The target was an ABC transporter domain-containing protein from the Terrabacteria group.

Target sequence: MKLENITKQYGTQKVLDDINFDFGTSQIVGLIGKNGVGKTTLMKVMNGNIINFKGKVALNHKDNVGFLIEHPKLYDNKSGLYNLKLFAQVLGQGFDKAYTDKIIDAFGMRPYVKKKVKKYSMGMKQKLAIAVSLMNKPKYLILDEPTNGMDPDGSIDVLTTIQSLVQELGMKILISSHKLEDIELICDRAIFLRDGNFVQDINMKDGGPQEVTLITVNHAQFDQAIEALSVQFDIKQSEKADGHIMIKSQKNYEQLLKVLAKENIYPQYIETRKSSLRDTYFNINQRGDN

Starting minibinder: MKKKLSKKEILEKGLELLKEMFSTIPEYFPNMSREDYSKYYKEFKKRLEKGESPVKVFKEVLALFLGTDVSDYEEKDFEDLLKE

The predicted pose of the binder on its target:
Amino acid sequence: MKLENITKQYGTQKVLDDINFDFGTSQIVGLIGKNGVGKTTLMKVMNGNIINFKGKVALNHKDNVGFLIEHPKLYDNKSGLYNLKLFAQVLGQGFDKAYTDKIIDAFGMRPYVKKKVKKYSMGMKQKLAIAVSLMNKPKYLILDEPTNGMDPDGSIDVLTTIQSLVQELGMKILISSHKLEDIELICDRAIFLRDGNFVQDINMKDGGPQEVTLITVNHAQFDQAIEALSVQFDIKQSEKADGHIMIKSQKNYEQLLKVLAKENIYPQYIETRKSSLRDTYFNINQRGDN
Amino acid sequence: MKKKLSKKEILEKGLELLKEMFSTIPEYFPNMSREDYSKYYKEFKKRLEKGESPVKVFKEVLALFLGTDVSDYEEKDFEDLLKE
């Protein structure tokens, strides 16, 4: 699946503005952004729910798209198995028992799949909704907040199951989540969407979050600290409001402390850690483009 | 054991399944307006009420929305849904 120059507008607002996307070699792509920045619109363009847009979605006609976007529509007065059969008929080329049994077992649904969905917990309904999205045997799977309403253990279980199925079935998946740790857990690529544009595209496998040294200084000394550090150190990010300065990872702090001490600056905090998706998310949403 | 469905029960299950299909398909294949979906739903509903085979009607519903030949769909799979 490839998106070429996708622009979607509602009235005067471009919700998507010249979006280009290709899975390439990535299997599990995380989509990150604030609510209302166009994530759902993008996912609906990719799954064919939105057809009125500029640009092109290039999809091989043999390749099916499975999706769970917004709230799943399950038939609560019917069994989980009935829902799987119904959606296999409607979305797929009929019911495949062996394939469906594999999906049921992968999500641990066997003990309850024959019970009426109205008796399901939220987590059980979410597992069923994801399983339903697999009934057309998709090449591409699009999941909007697939762990929403789950506790941390349930989220990990669902995400690791999805990861295993991707590898076994040779699928490519786009996942949105507001829980950045979920993206970090299973995604091999992360894309940040802001104001209808892709503003960052990170390879999580090869060049993921780099180690950085975080220095926190008194706000009053921030400008002086930046000037002093910029002479010898590679400043990656900085935020004046919190006195935060991120430089290239340091093996020890001796030179760093000498440079600052010469200017009578004594950091409140120093830590060397991996830069997180949360750091990238925060920086993107505060920096605004021109 | 075996449940034999009366002609009336087959119609009731067929109408229920038709409603489920027309509630499901627009969420996944929005290639026509909500007004068009309502129009087609009413047309297919009338055909079931006039005694047309539910399996025939369901295959035609899928052909309408998938835009492909659905003649290879196994009739057994639709019949199984009518029994639940």

Every structure and outcome here was computed, and none was measured at the bench.

## Round 1: T24I

We begin in the binder's first helix, where T24 hydrogen-bonded to target Y75 and rested against F87 and V90. The T24I variant was a keeper: predicted binding improved, and it became the running best. Isoleucine gave up the hydrogen bond but touched target Y75, L86, F87, V90 and L91. Filling this greasy patch probably outweighed one polar contact.

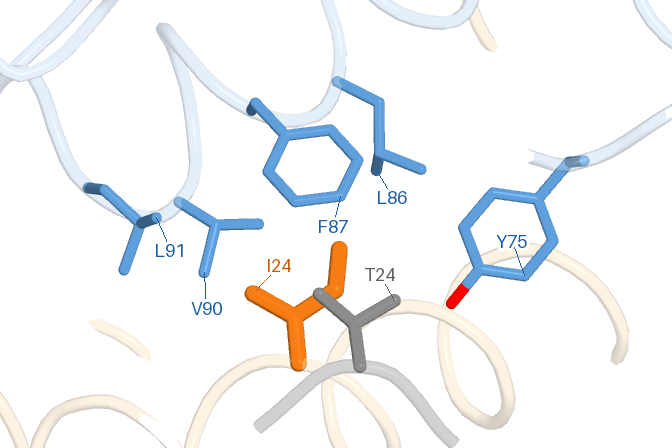
T24I beside target Y75, L86, F87, V90 and L91, with the old side chain gray, the new one orange and target residues blue. Throughout, dashed lines are the polar contacts of just the one model drawn; the text follows the consensus of the predictions, so the two can differ.

## Round 2: S23E and L81M

Binder S23 grazed target Y75, while L81, in helix 4, lay against Y82, K85, L86 and Q89. For S23E with L81M, the prediction was a large impairment. E23 found no stable partner, and M81 kept only Q89. Looser packing may have contributed, though neither substitution was tried alone.

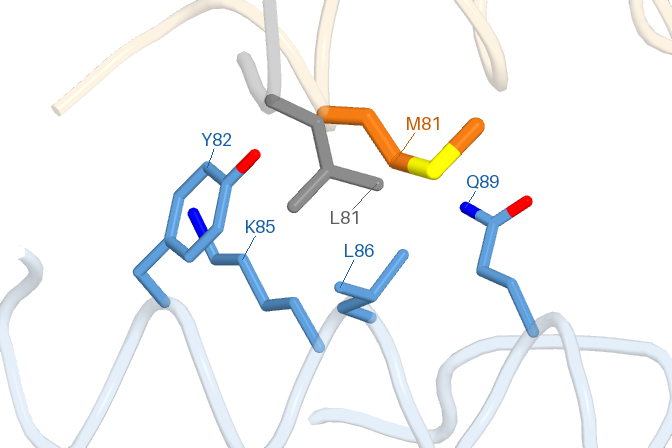
L81M with target Y82, K85, L86 and Q89.

## Round 3: I25M

I25, in the binder's first helix, leaned on target V90. Placed in the running best, I25M left modelled binding about where it was, and was not kept. Methionine touched the same valine, apparently doing the same hydrophobic job.

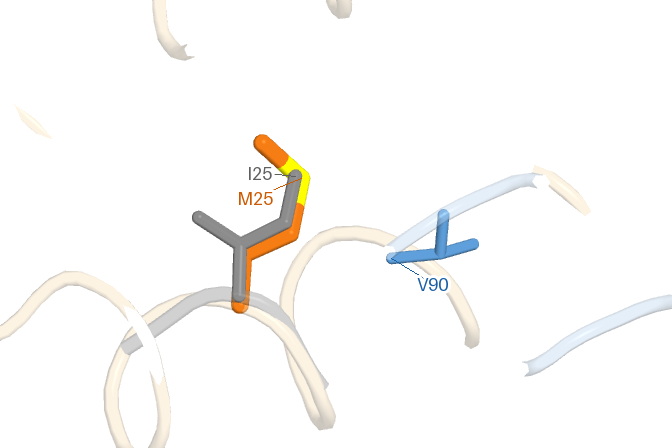
I25M with target V90.

## Round 4: E16Y and F29M

Binder E16, in helix 1, formed a salt bridge with target K78, and the loop residue F29 brushed L91. Carrying E16Y and F29M, the binder had a far weaker predicted interaction than the running best. Y16 lay against K78 but could not pair with its charge, while M29 remained peripheral. The lost salt bridge was the likelier culprit.

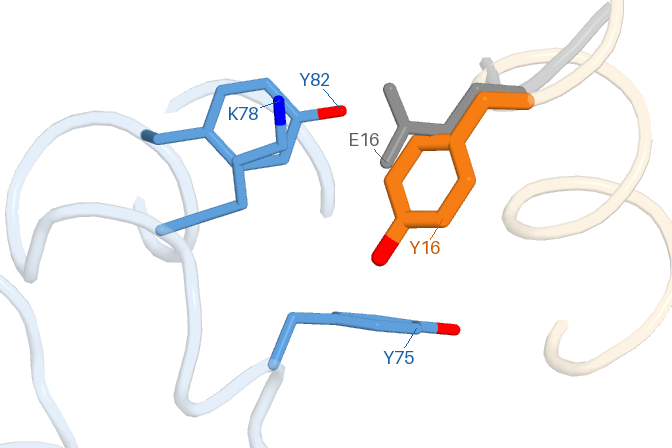
E16Y with target Y75, K78 and Y82.

## Round 5: F29Y and D72N

Binder F29 still only skimmed target L91, and D72, also in a loop, had no lasting contact. In silico, F29Y with D72N improved affinity, and both were carried forward. Y29 hydrogen-bonded to the backbone of L91, while N72 stayed unengaged. The added hydroxyl offered a plausible explanation, but removing a negative charge could also have mattered.

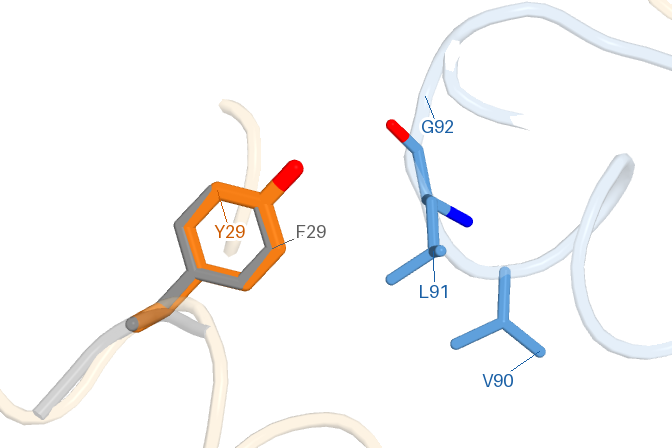
F29Y with target V90, L91 and G92.

## Round 6: K4D and E20P

Binder K4 sat in a loop without a steady partner. E20, in helix 1, touched target Y75, Y82 and L86, hydrogen-bonding to the Y82 side chain and, through a backbone contact, to Y75. The K4D and E20P variant was dropped, with much poorer predicted binding. D4 made no lasting contact, and P20 retained only packing against Y75 and L86. Proline cannot donate hydrogen bonds and may also have strained the helix.

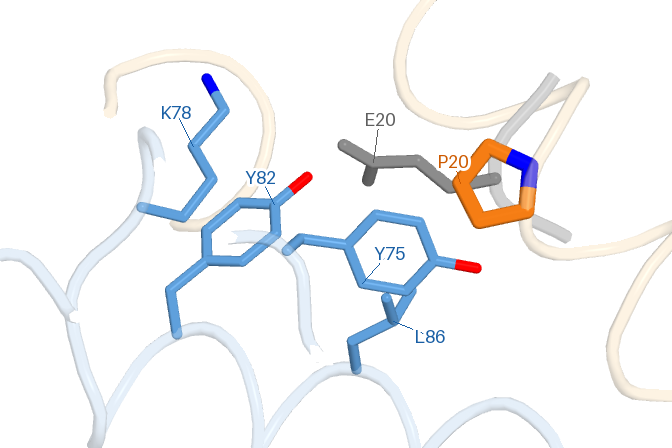
E20P with target Y75, K78, Y82 and L86.

## Round 7: E84L

The binder's last residue, E84, hydrogen-bonded to target K78 and S79 and touched Y82. E84L came out as a large probable impairment. Leucine kept only the Y82 contact. This end of the interface seemed to need a polar side chain, which a similarly sized hydrocarbon could not replace.

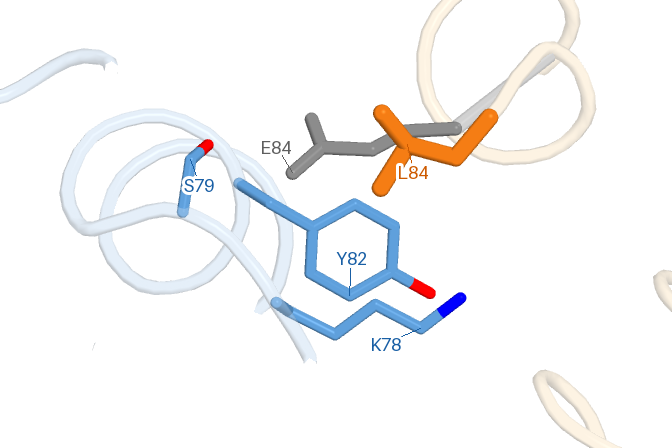
E84L with target K78, S79 and Y82.

## Round 8: Y73N and F78W

Binder Y73, in a loop, hydrogen-bonded to the backbone of target Q89 and G92 and touched G94. Binder F78, in helix 4, rested on Q89. Together, Y73N and F78W shifted predicted binding favorably and joined the running best. N73 bonded to both the backbone and side chain of Q89, and the larger W78 ring reached V90 as well as Q89. Either could have supplied the gain.

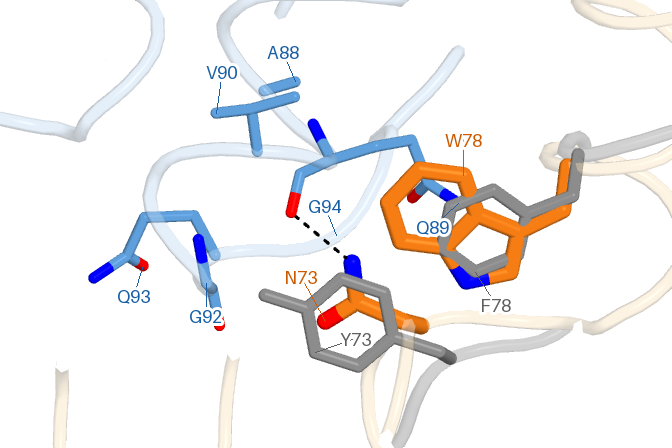
Y73N and F78W with target A88, Q89, V90, G92, Q93 and G94.

## Round 9: E74D

Binder E74, in the same loop, made only glancing contact with target Q89. With E74D, the modelled interaction roughly matched the running best, which stood. Aspartate kept the charge and stayed on the fringe, where length presumably mattered little.

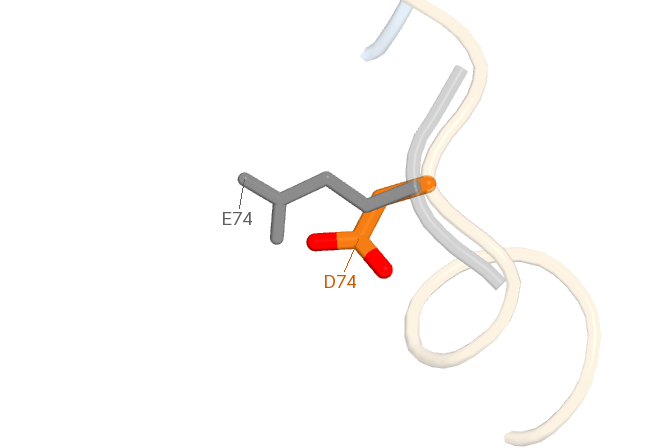
E74D, with no target residue near enough to draw.

## Round 10: P26A and N73Y

Binder P26, in helix 1, had no regular partner, and N73 held target Q89. With P26A and N73Y, computed affinity was on par with the running best, and neither was kept. A26 remained unengaged, while tyrosine bonded to the backbone of Q89 and G94. Position 73 seemed to accept either residue, hinting that W78 had driven the earlier gain.

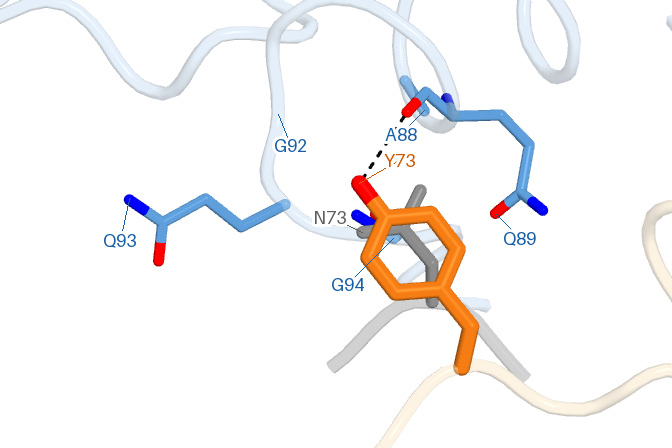
N73Y with target A88, Q89, G92, Q93 and G94.

## Round 11: E20P and L81M

Binder E20 still hydrogen-bonded to target Y82 and touched Y75 and L86, while L81 met Y82, K85, L86 and Q89. The E20P and L81M variant was predicted to bind worse and was discarded. This time methionine kept all four neighbors, but proline lost Y82, making it the stronger suspect. The salt bridge from binder D80 to target K85 also disappeared.

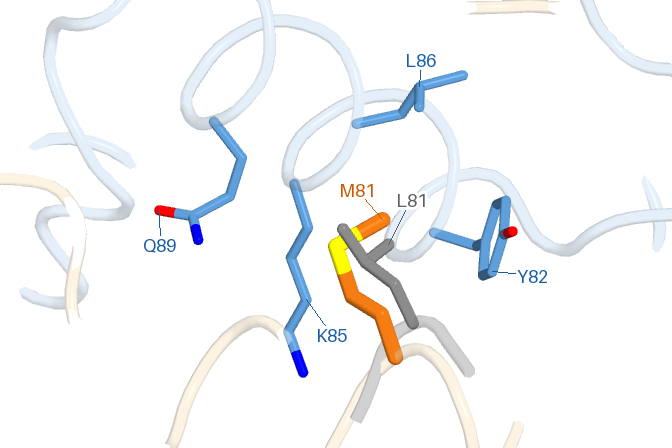
L81M with target Y82, K85, L86 and Q89.

## Round 12: M21Q and T68S

Binder M21, in helix 1, sat against target V90, and the loop residue T68 had no consistent contact. For M21Q with T68S, the forecast was a severe impairment. The variant could not be placed reliably on the target, so its contacts explained nothing. A polar amide may have suited the valine poorly.

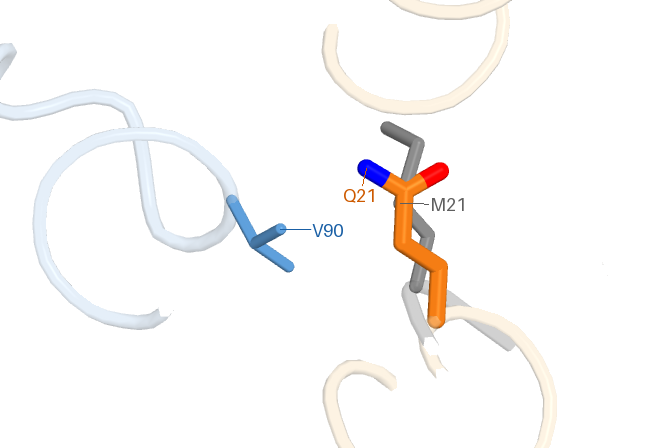
M21Q with target V90, the variant overlaid on the earlier design's pose.

## Round 13: E20P

Now E20P came alone, replacing the binder glutamate that touched target Y75, Y82 and L86. It shifted modelled binding unfavorably and was set aside. P20 touched only Y75. Proline was thus enough to cause a decline, probably through lost contacts, a disturbed helix, or both.

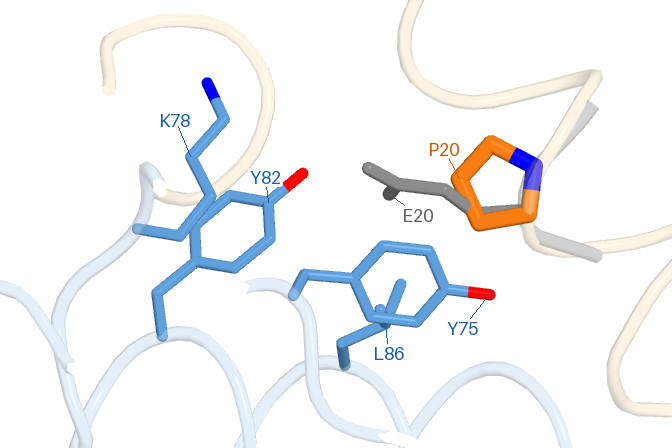
E20P with target Y75, K78, Y82 and L86.

## Round 14: E20P and W78F

Binder E20 had those same partners, and W78 covered target Q89 and V90. Carrying E20P and W78F, the binder was expected to interact far more weakly, and no trustworthy pose emerged. The fall exceeded that of proline alone, suggesting that tryptophan's larger ring helped hold the interface.

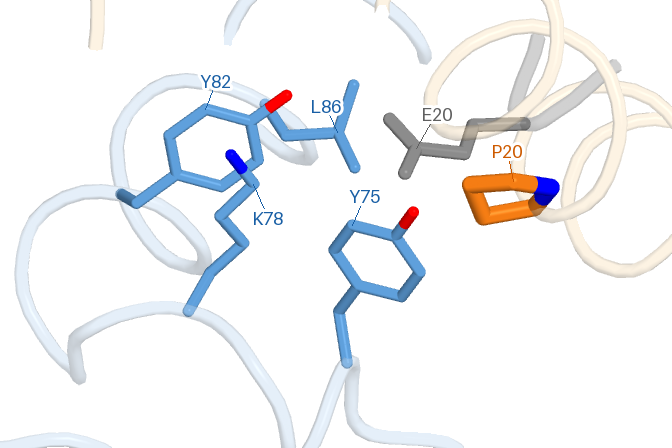
E20P with target Y75, K78, Y82 and L86.

## Round 15: L17R and E20W

Binder L17, one helical turn from E20, lightly touched target Y82 and L86, both also partners of E20. In silico, L17R with E20W sharply lowered affinity. Yet R17 hydrogen-bonded to Y75 and Y82, and W20 reached K73, F87 and V90. Meanwhile, binder E16 lost its salt bridge to target K78, and binder I24 lost Y75 and L86. The bulky newcomers may have displaced better contacts than they made.

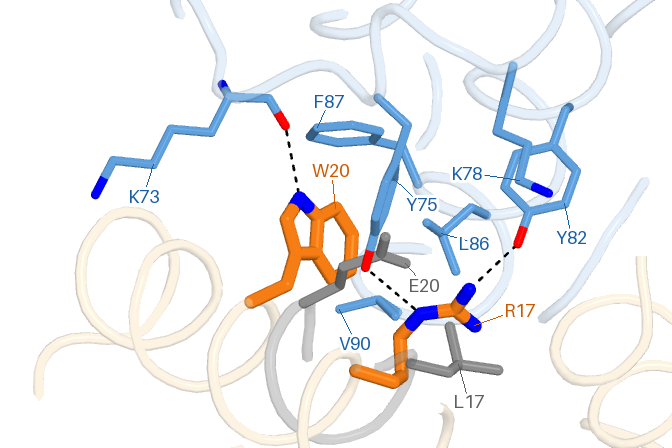
E20W and L17R with target K73, Y75, K78, Y82, L86, F87 and V90.

## Round 16: E16D and L81V

Binder E16 paired with target K78, and L81 spanned Y82, K85, L86 and Q89. The E16D and L81V variant was dropped, its predicted binding far worse. D16 had no steady partner despite keeping the charge, and V81 lost L86 and Q89. Both side chains were probably too short, though their effects could not be separated.

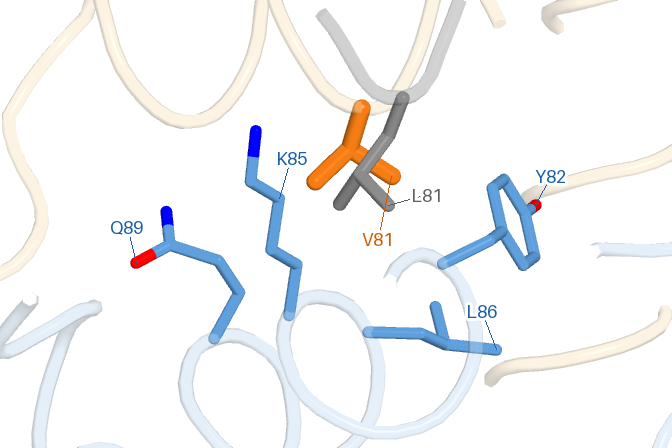
L81V with target Y82, K85, L86 and Q89.

## Round 17: E27F

Binder E27, in helix 1, made a salt bridge with target K73 and a backbone hydrogen bond to N49. E27F was a probable wash and was not retained. Phenylalanine kept the backbone bond and lay against F67 and K73, perhaps offsetting the lost charge pair.

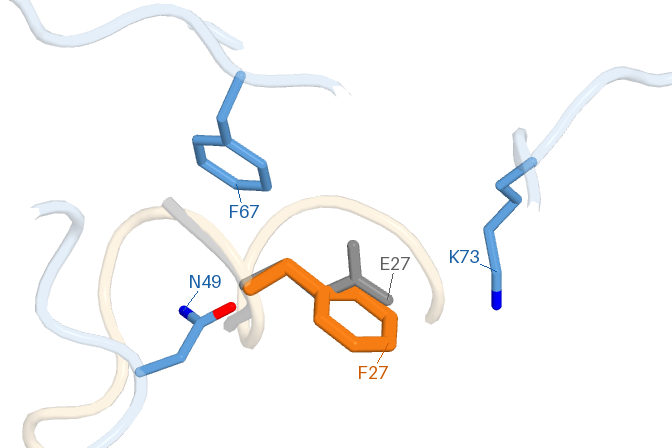
E27F with target N49, F67 and K73.

## What the target wants

The best design overall came from round 8, carrying T24I, F29Y, D72N, Y73N and F78W. Its interface was confidently modelled, and its predicted binding was far better than at the start.

Final sequence: MKKKLSKKEILEKGLELLKEMFSIIPEYYPNMSREDYSKYYKEFKKRLEKGESPVKVFKEVLALFLGTDVSNNEEKDWEDLLKE

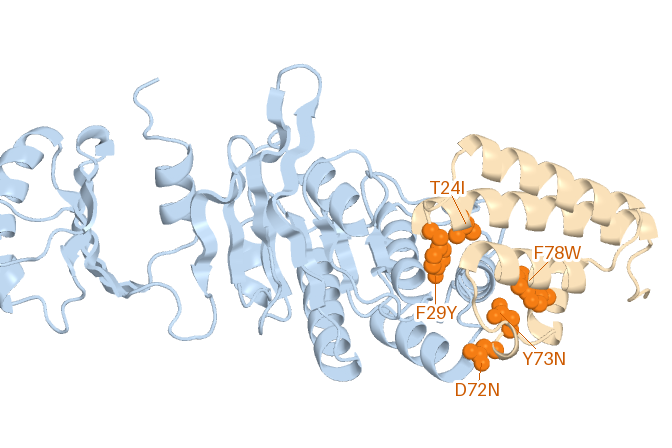
The final complex, with the target pale blue, the binder pale orange and side chains differing from the start as orange spheres.

The predictions favored hydrophobic cover for target L86, F87, V90 and L91, most clearly isoleucine at binder position 24, supported by M21 and W78. Leucine at 81 appeared in every running best, though its role was never isolated. Tyrosine at 29 accompanied a gain, but its hydrogen bond vanished in rounds 10 and 17 without evident cost.

Around that core, the predictions favored binder glutamates: E16 reaching target K78, E20 bonding to Y82, and E84 holding S79. Binder positions 25, 27, 73 and 74 tolerated the alternatives tried.

The clearest things to avoid were proline at binder position 20 and leucine at 84. Paired substitutions also cautioned against shortening 16 or 81, removing the charge at 16, making 21 polar, and crowding 17 and 20.